# Mutating a minibinder against tektin

The starting design was a 90-residue helical minibinder, modelled with its first two helices and their connecting loop lying against a helical surface of tektin from Apocrita.

Target sequence: MKVNARIFLRLNVICEISQVQQEIFDVEKNLELMRKAIADKSYATKVAHTRMEARMHRPDMELCRDYAYASLQKEIDEINHQLERMYKALKELENQHQKLLRTRTKLEHDLAIKIDAIYIDKEKVCGLRRAYPVNALFRF

Starting binder: GDDDELRRQVLRALRPILRILRRRVRDGRFSAEIMRKIFRAIMEIIREVIPDPDERREFERLFDRLYRRATNASEIIDAMEELVDAFADL

Here is the predicted structure of the unmutated complex.
């Protein structure tokens, strides 16, 4: 591989690291927001349970208990279902975060590697040519 | 010569990279650790395109000084621009 191609490969890896770092910060922000949303929803569930227990301990409410109890229980079940979906989404974000961290580590390692091969297989050469349009690749 | 053309090509590629990095640092998106790795990679690239050994040693001394002095991402991007500006003046 010519000296020019090795240099521009390394410049392209720098751009890829910048893009991955942007994605890592975006995911970390979304993780923070999701954890806060889960905490807020969990507090709302505790409030709903407290209100339900206060109503069930009043002696004069037994005549209306069947319908009011079912309605309140449905509300609590809907909140818990929403929490379950939020925890699933949180796990997916955590998995994405770990994948991005591994990709960054690989790119950092690639940045330290010098490419000294005289001949490159066809797939590498084609990928390298797409990296040379600098303006298109440097949208961070 | 060929050496002059390679320097011009590398410089044309480096300037947009530095502008993008400065924007990302301003936005608080890059740590000093990542910026240091990028700074060293840029110096390694510059070293390969400086043919004169005396100039190369001068740039290595400048890099070492700038690298040691910079302590956060903002100072590191400032140091990168100083190094690239010196490279452009060759």
């Amino acid at each position: 591989m010519k000296v020019n191609a090795r240099i521009f490969l390394r410049l392209n890896v720098i751009c890829e690291i910048s893009q991955v770092q942007q994605e890592i910060f975006d995911v970390e922000k979304n993780l923070e927001l999701m954890r806060k949303a889960i905490a807020d929803k969990s507090y709302a569930t505790k409030v709903a349970h407290t209100r339900m227990e206060a109503r069930m301990h009043r002696p004069d409410m037994e005549l209306c208990r069947d319908y009011a109890y079912a309605s309140l229980q449905k509300e609590i079940d809907e909140i818990n279902h929403q929490l379950e979906r939020m925890y699933k989404a949180l796990k997916e974000l955590e998995n994405q975060h770990q994948k991005l961290l591994r990709t960054r580590t690989k790119l950092e390692h690639d940045l330290a590697i010098k490419i000294d091969a005289i001949y490159i297989d066809k797939e590498k050469v084609c990928g390298l040519r797409r990296a040379y349009p600098v303006n298109a690749l440097f949208r961070f | 010569g060929d050496d002059d053309e390679l320097r011009r090509q590398v410089l044309r590629a480096l300037r947009p990279i530095l502008r993008i990095l400065r924007r990302r640092v301003r936005d608080g998106r890059f740590s000093a650790e990542i910026m240091r790795k990028i700074f060293r990679a840029i110096m390694e690239i510059i070293r390969e395109v400086i043919p004169d050994p005396d100039e190369r040693r001068e740039f290595e001394r400048l890099f070492d000084r700038l690298y040691r002095r910079a302590t956060n991402a903002s100072e590191i991007i400032d140091a990168m621009e100083e190094l690239v500006d010196a490279f452009a003046d060759l």

From binder helix 1, Leu6, Gln9, Leu14 and Ile17 followed target Asn4, Ile7, Phe8, Leu11 and Cys15. The loop's Arg29 and Phe30 covered target Ser18, Gln21, Gln22 and Phe25. Helix 2 set Ala41 and Ile45 against a largely nonpolar patch, flanked by salt bridges from Lys37 to target Glu108 and from Glu48 to target Arg10.

All structures and binding outcomes here were computed, and none was measured. Each variant was compared with its parent, the best design up to that point.

## 1. Positions 9, 34 and 77

Alanine in place of Gln9, leucine in place of Ile34 and glutamine in place of Ile77 were together predicted to strengthen binding. In helix 2, Ile34 had rested on target Gln21, whereas Leu34 met target Ile17 and Glu108 in a shifted pose. Ala9 gave up most of the contact with target Phe8, and position 77, in helix 4, had no consistent target contact either way. No single mutation could be credited, and all three were carried forward.

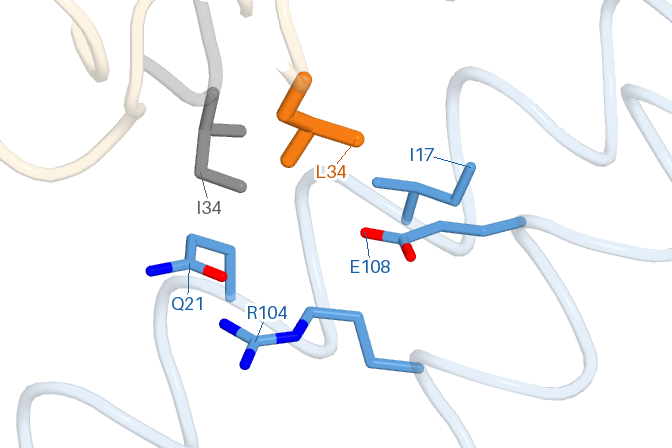
Leucine (orange) in place of Ile34 (gray), with target Ile17, Gln21, Arg104 and Glu108 in blue. Dashes in these pictures mark polar contacts in a single prediction; only those that persist from model to model count as bonds in the text.

## 2. Position 49

Isoleucine in place of Val49 left the ranking about unchanged. Both side chains only grazed target Ile7 from helix 2, so the extra carbon apparently found little to bury. The parent was kept.

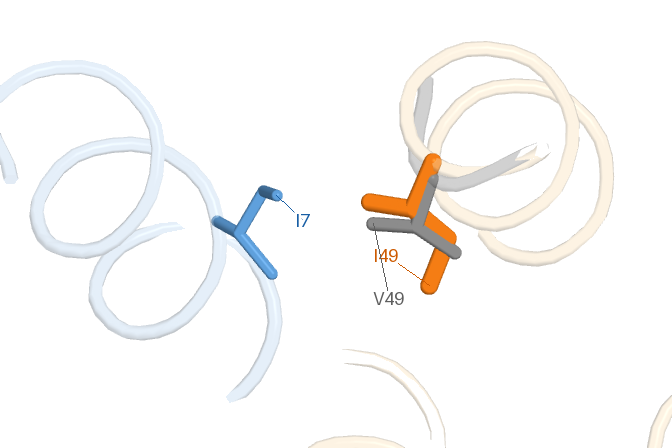
Isoleucine in place of Val49 near target Ile7, with the parent overlaid on the new pose.

## 3. Position 37

Tyrosine in place of Lys37 ranked far lower. The helix 2 lysine had formed a salt bridge with target Glu108, and the variant could not be placed reliably on the target. Losing the positive charge or adding a rigid ring could each have been responsible.

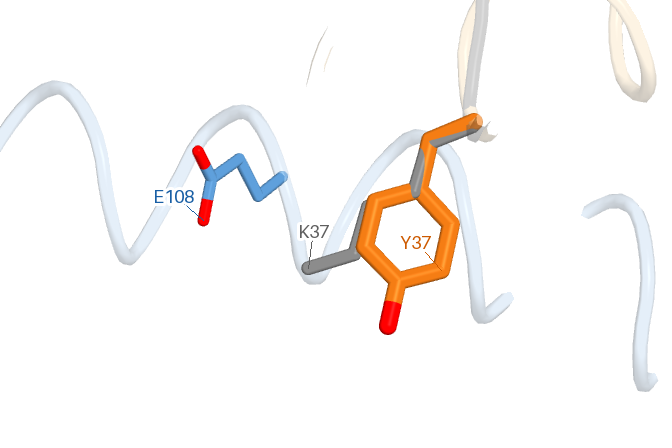
Tyrosine in place of Lys37, overlaid on the parent's pose beside target Glu108.

## 4. Position 45

Glutamine in place of Ile45 was predicted to weaken binding sharply. Isoleucine had lain against target Arg10 and Leu11, and no dependable binding mode emerged without it. A polar amide was probably a poor partner for leucine and the aliphatic stem of arginine.

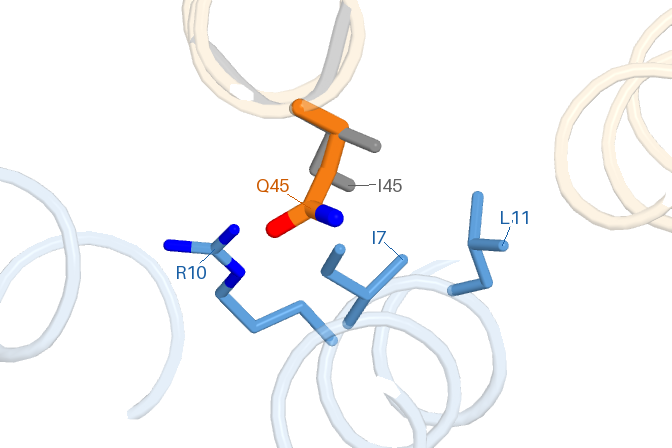
Glutamine in place of Ile45, overlaid on the parent's pose with target Ile7, Arg10 and Leu11.

## 5. Position 34

With glutamate in place of Leu34, the design ranked lower. Packing against target Ile17 and Glu108 gave way to a hydrogen bond with target Gln21, and the binder shifted. That bond seemingly did not repay the lost nonpolar contact, and the acid may also have been repelled by Glu108.

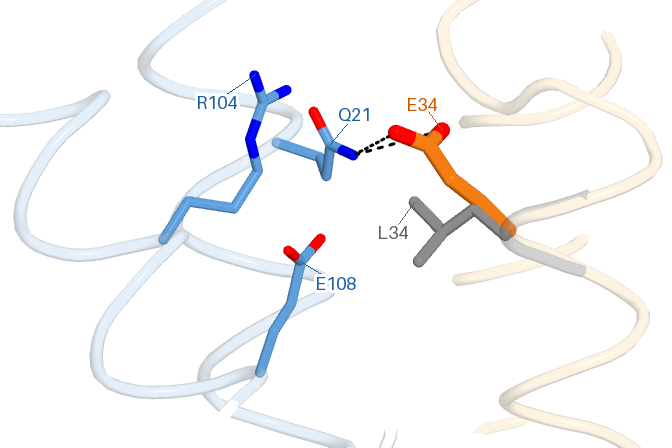
Glutamate in place of Leu34, superposed in the new pose with target Gln21, Arg104 and Glu108.

## 6. Position 29

Tyrosine in place of Arg29 ranked level with the parent and was not kept. This loop residue retained its backbone hydrogen bond to target Gln21 and its contact with Phe25, but let go of Gln22. As the pose moved, binder Val10 and Val49 reached target Ile7 and binder Arg24 hydrogen-bonded to target Gln19, possibly offsetting the loss.

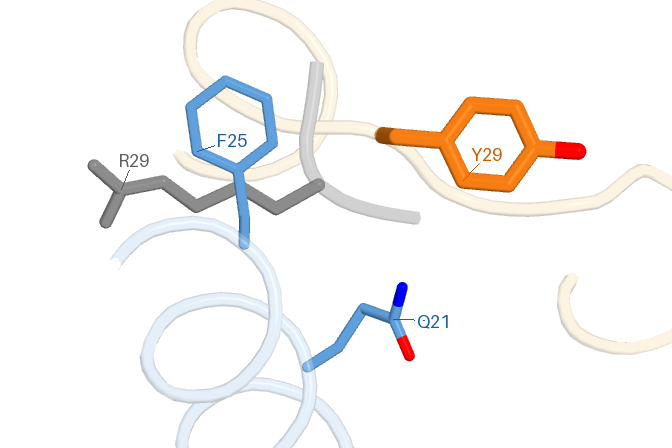
Tyrosine in place of Arg29, superposed in the new pose with target Gln21 and Phe25.

## 7. Position 30

Leucine in place of Phe30 made little difference to predicted binding. The ring had covered target Ser18 and Gln21, while leucine, in a shifted pose, touched only Gln21. An aromatic side chain therefore seemed dispensable in this part of the loop, although Phe30 stayed.

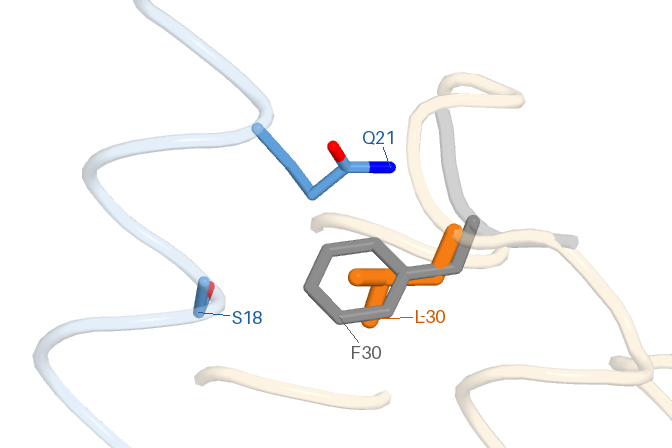
Leucine in place of Phe30, superposed in the new pose with target Ser18 and Gln21.

## 8. Position 49

Tryptophan in place of Val49 ranked far below the parent. Valine had only brushed target Ile7, yet the variant gave no convincing complex. Since isoleucine had been tolerated, the likeliest explanation was that the indole needed more room than was available.

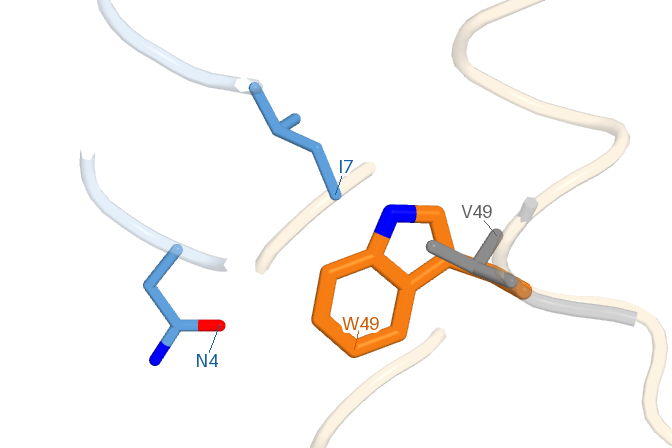
Tryptophan in place of Val49, overlaid on the parent's pose with target Asn4 and Ile7.

## 9. Positions 17, 45 and 48

Phenylalanine in place of binder Ile17, threonine in place of Ile45 and methionine in place of Glu48 greatly weakened predicted binding. The isoleucines had shared target Leu11, with Ile17 also touching target Cys15, and Glu48 had paired with target Arg10. The variant's placement was uncertain. Polarity at position 45 was a suspect, given the glutamine result, but the three effects could not be separated.

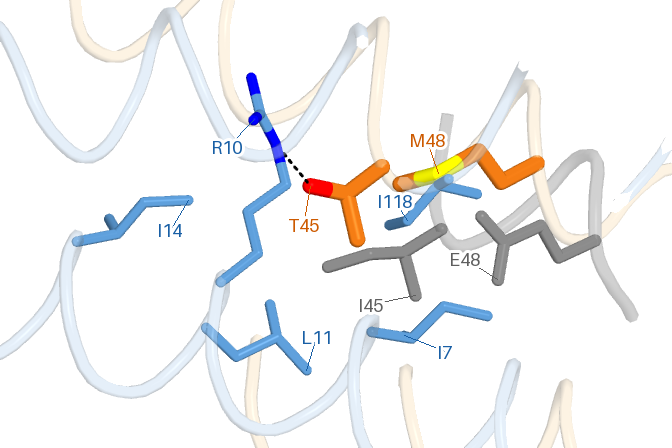
Methionine in place of Glu48 and threonine in place of Ile45, with target Ile7, Arg10, Leu11, Ile14 and Ile118.

## 10. Position 41

Aspartate in place of Ala41 sent the design far down the ranking. Alanine's methyl group had sat against target Leu111, and the variant found no trustworthy pose. Pressing a larger, charged group onto this hydrophobic surface probably carried a heavy desolvation cost.

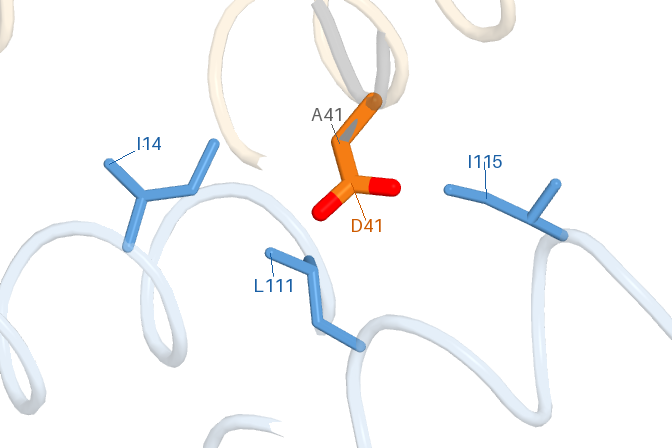
Aspartate in place of Ala41, overlaid on the parent's pose with target Ile14, Leu111 and Ile115.

## 11. Positions 14, 30 and 41

Tyrosine in place of Leu14, histidine in place of Phe30 and leucine in place of Ala41 ranked much lower. The original residues had contacted target Leu11, the Ser18 and Gln21 pair, and Leu111, respectively. New contacts could not be assigned with confidence. Crowding at position 14 or 41 was plausible, though none of these mutations was tested alone.

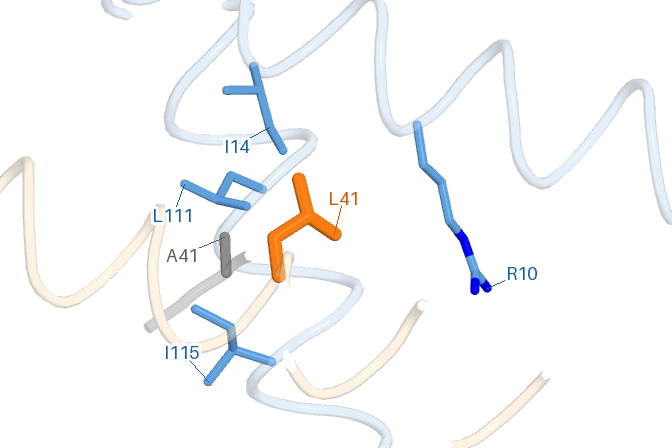
Leucine in place of Ala41, with target Arg10, Ile14, Leu111 and Ile115.

## 12. Positions 34, 38 and 49

Phenylalanine in place of both Leu34 and Ile38, with leucine in place of Val49, ranked about the same. Along helix 2, Phe34 met target Ile17 and Gln21, Phe38 reached target Ile14, Ile17 and Ser18, and Leu49 settled against target Ile7. However, the pose shifted, binder Ile17 left target Cys15, and Arg29 lost its backbone bond to target Gln21. Gains and losses may have cancelled, and the parent was retained.

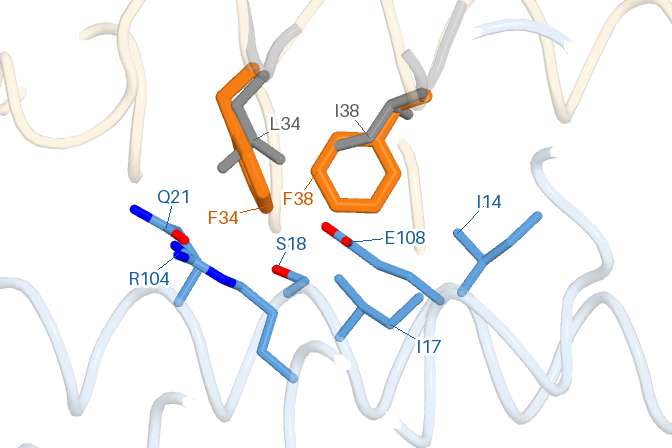
Phenylalanine in place of Leu34 and Ile38, superposed in the new pose with target Ile14, Ile17, Ser18 and Gln21.

## 13. Position 13

Arginine in place of Ala13 was predicted to strengthen binding. From helix 1, alanine had reached only target Phe8. Arginine lay across Phe8 and Leu11 and hydrogen-bonded to target Asn12, so its long stem and polar tip appeared to suit this mixed surface. Elsewhere, binder Val10 gained contact with target Ile7, and Arg24 bonded to target Gln19. This variant became the parent.

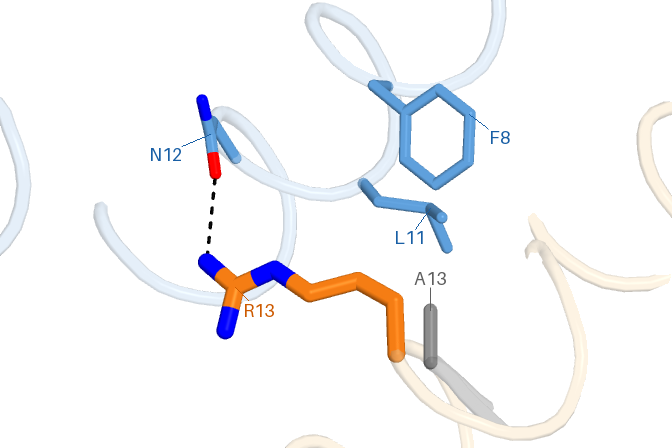
Arginine in place of Ala13, with target Phe8, Leu11 and Asn12.

## 14. Positions 13, 20 and 48

Histidine in place of Arg13, methionine in place of Ile20 and aspartate in place of Glu48 ranked far lower. His13 still touched target Phe8 and Leu11 but missed Asn12, and Asp48 lay against target Ile7 with no salt bridge to Arg10. Met20 moved onto target Ser18, while binder Arg24 lost its packing there and its bond to Gln19. The lost polar contacts may together have explained the drop.

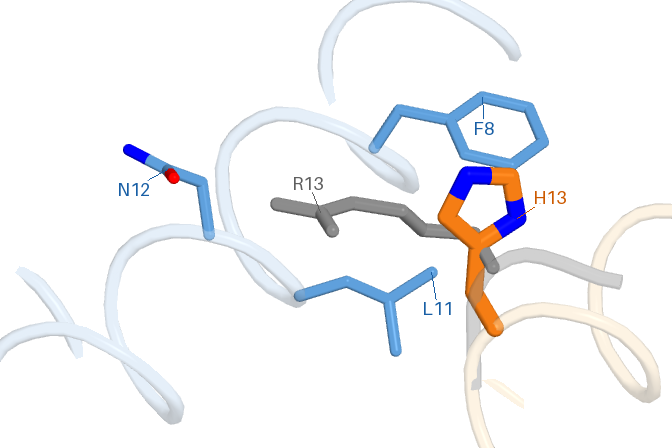
Histidine in place of Arg13, with target Phe8, Leu11 and Asn12.

## 15. Position 27

Glutamine in place of Asp27 was predicted to weaken binding greatly. Its own contacts did not explain this, since both helix 1 side chains merely skimmed target Gln22. Binder Arg24, however, lost packing with target Ser18 and Gln19 and its hydrogen bond to Gln19. The acid may have helped orient that arginine from one helical turn away.

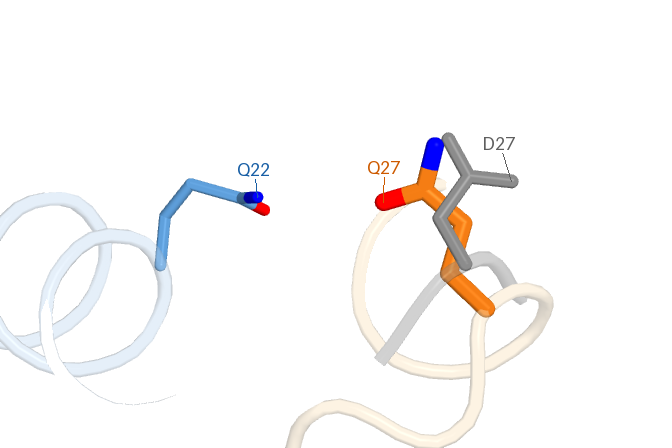
Glutamine in place of Asp27, superposed in the new pose with target Gln22.

## 16. Position 29

Valine in place of Arg29 ranked higher and was carried forward. The backbone hydrogen bond to target Gln21 survived, and packing spread from Phe25 alone to Gln21, Gln22 and Phe25. Binder Arg24 traded some packing for new hydrogen bonds to target Gln22 and the Ser18 backbone, while Val10 left target Ile7. A compact side chain probably let this end of the binder sit more snugly.

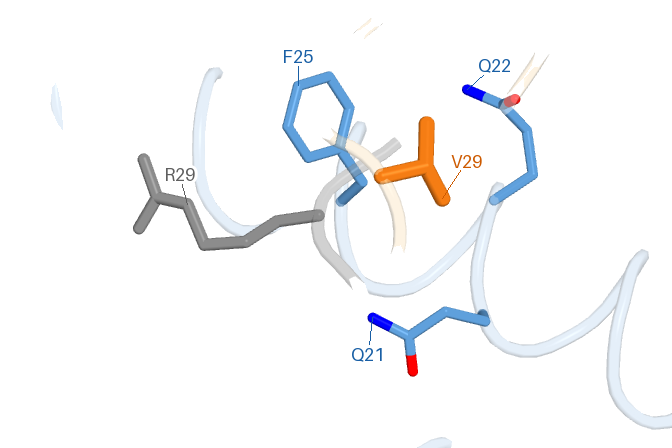
Valine in place of Arg29, with target Gln21, Gln22 and Phe25.

## 17. Position 27

Glutamate in place of Asp27 left predicted binding essentially unchanged, and aspartate stayed. Aspartate had lightly touched target Phe25, and glutamate brushed both Gln22 and Phe25. Set beside the glutamine variant, this suggested that charge mattered more than length, although the parents differed.

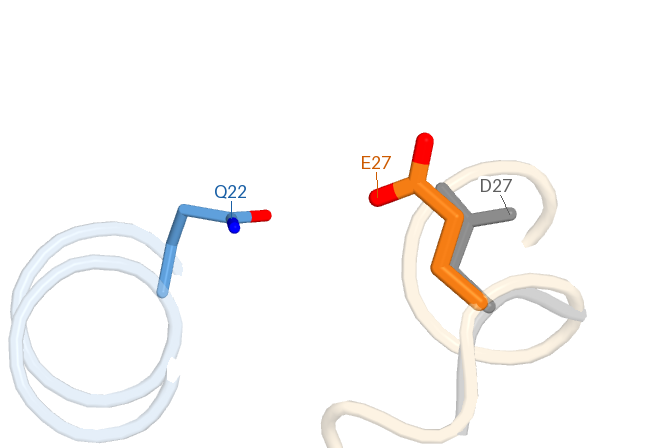
Glutamate in place of Asp27, with target Gln22.

## 18. Positions 21, 24 and 29

Tyrosine in place of Leu21, leucine in place of Arg24 and glutamine in place of Val29 ranked lower. Tyr21 gained packing with target Ile14 and Ser18 and a hydrogen bond to the Ile14 backbone. Leu24 could not reproduce arginine's hydrogen bonds to target Ser18, Gln19 and Gln22, and Gln29 kept its backbone bond but packed only against Phe25. Those losses presumably outweighed tyrosine's new contacts.

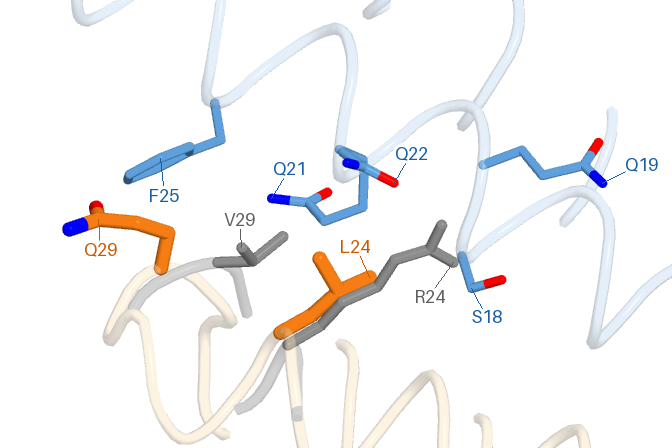
Leucine in place of Arg24 and glutamine in place of Val29, with target Ser18, Gln19, Gln21, Gln22 and Phe25.

## 19. Position 17

Arginine in place of binder Ile17 ranked alongside the parent and was not adopted. It kept the contact with target Cys15 but lost Leu11. Its aliphatic stem may have stood in for part of the isoleucine.

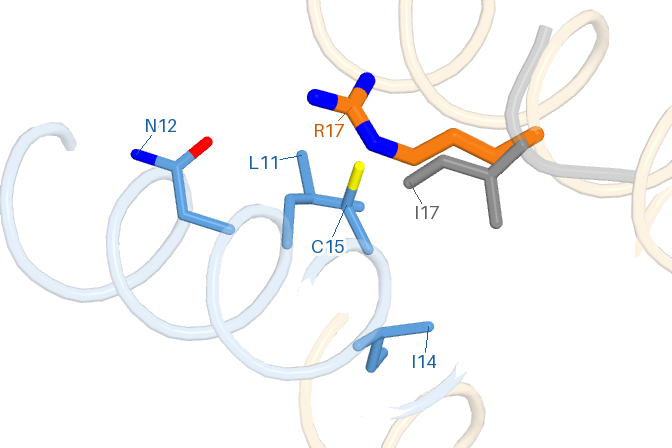
Arginine in place of binder Ile17, with target Leu11, Asn12, Ile14 and Cys15.

## The final design and what the predictions favored

The best design was variant 16, which ranked far above the start and had a confidently predicted interface. Its new residues were Ala9, Arg13, Val29, Leu34 and Gln77.

Final binder: GDDDELRRAVLRRLRPILRILRRRVRDGVFSAELMRKIFRAIMEIIREVIPDPDERREFERLFDRLYRRATNASEIQDAMEELVDAFADL

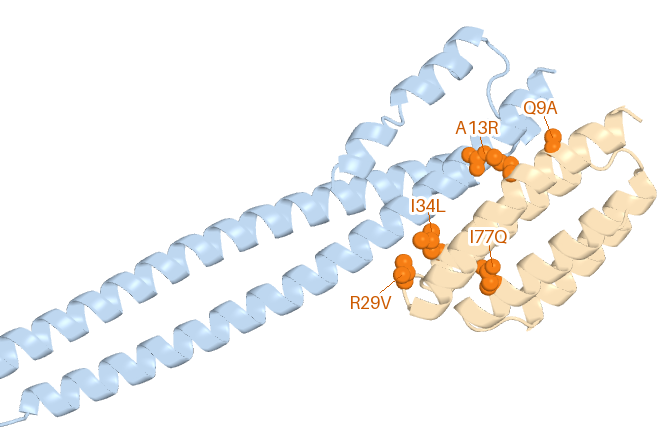
The final complex, with the target pale blue, the binder pale orange and side chains changed from the start as orange spheres.

The predictions favored a nonpolar center, with binder Leu14 and Ile45 on target Leu11, a small Ala41 against target Ile14 and Leu111, and Leu34 and Ile38 on target Ile17. In the loop, compact Val29 ranked best against target Gln21, Gln22 and Phe25.

Around that center they favored long, basic side chains: Arg13 reaching target Asn12, Arg24 bonding to target Ser18, Gln19 and Gln22, and Lys37 pairing with target Glu108. An acid was preferred at binder position 27 despite little direct contact. The case for Glu48 was less clear, since it was never mutated alone and ended up against target Ile7 without its salt bridge.

Binder positions 17 and 30 allowed some variation. The changes to avoid, by these predictions, were acids at 34 or 41, a polar residue at 45, a very bulky one at 49, and loss of the charge at 27 or 37.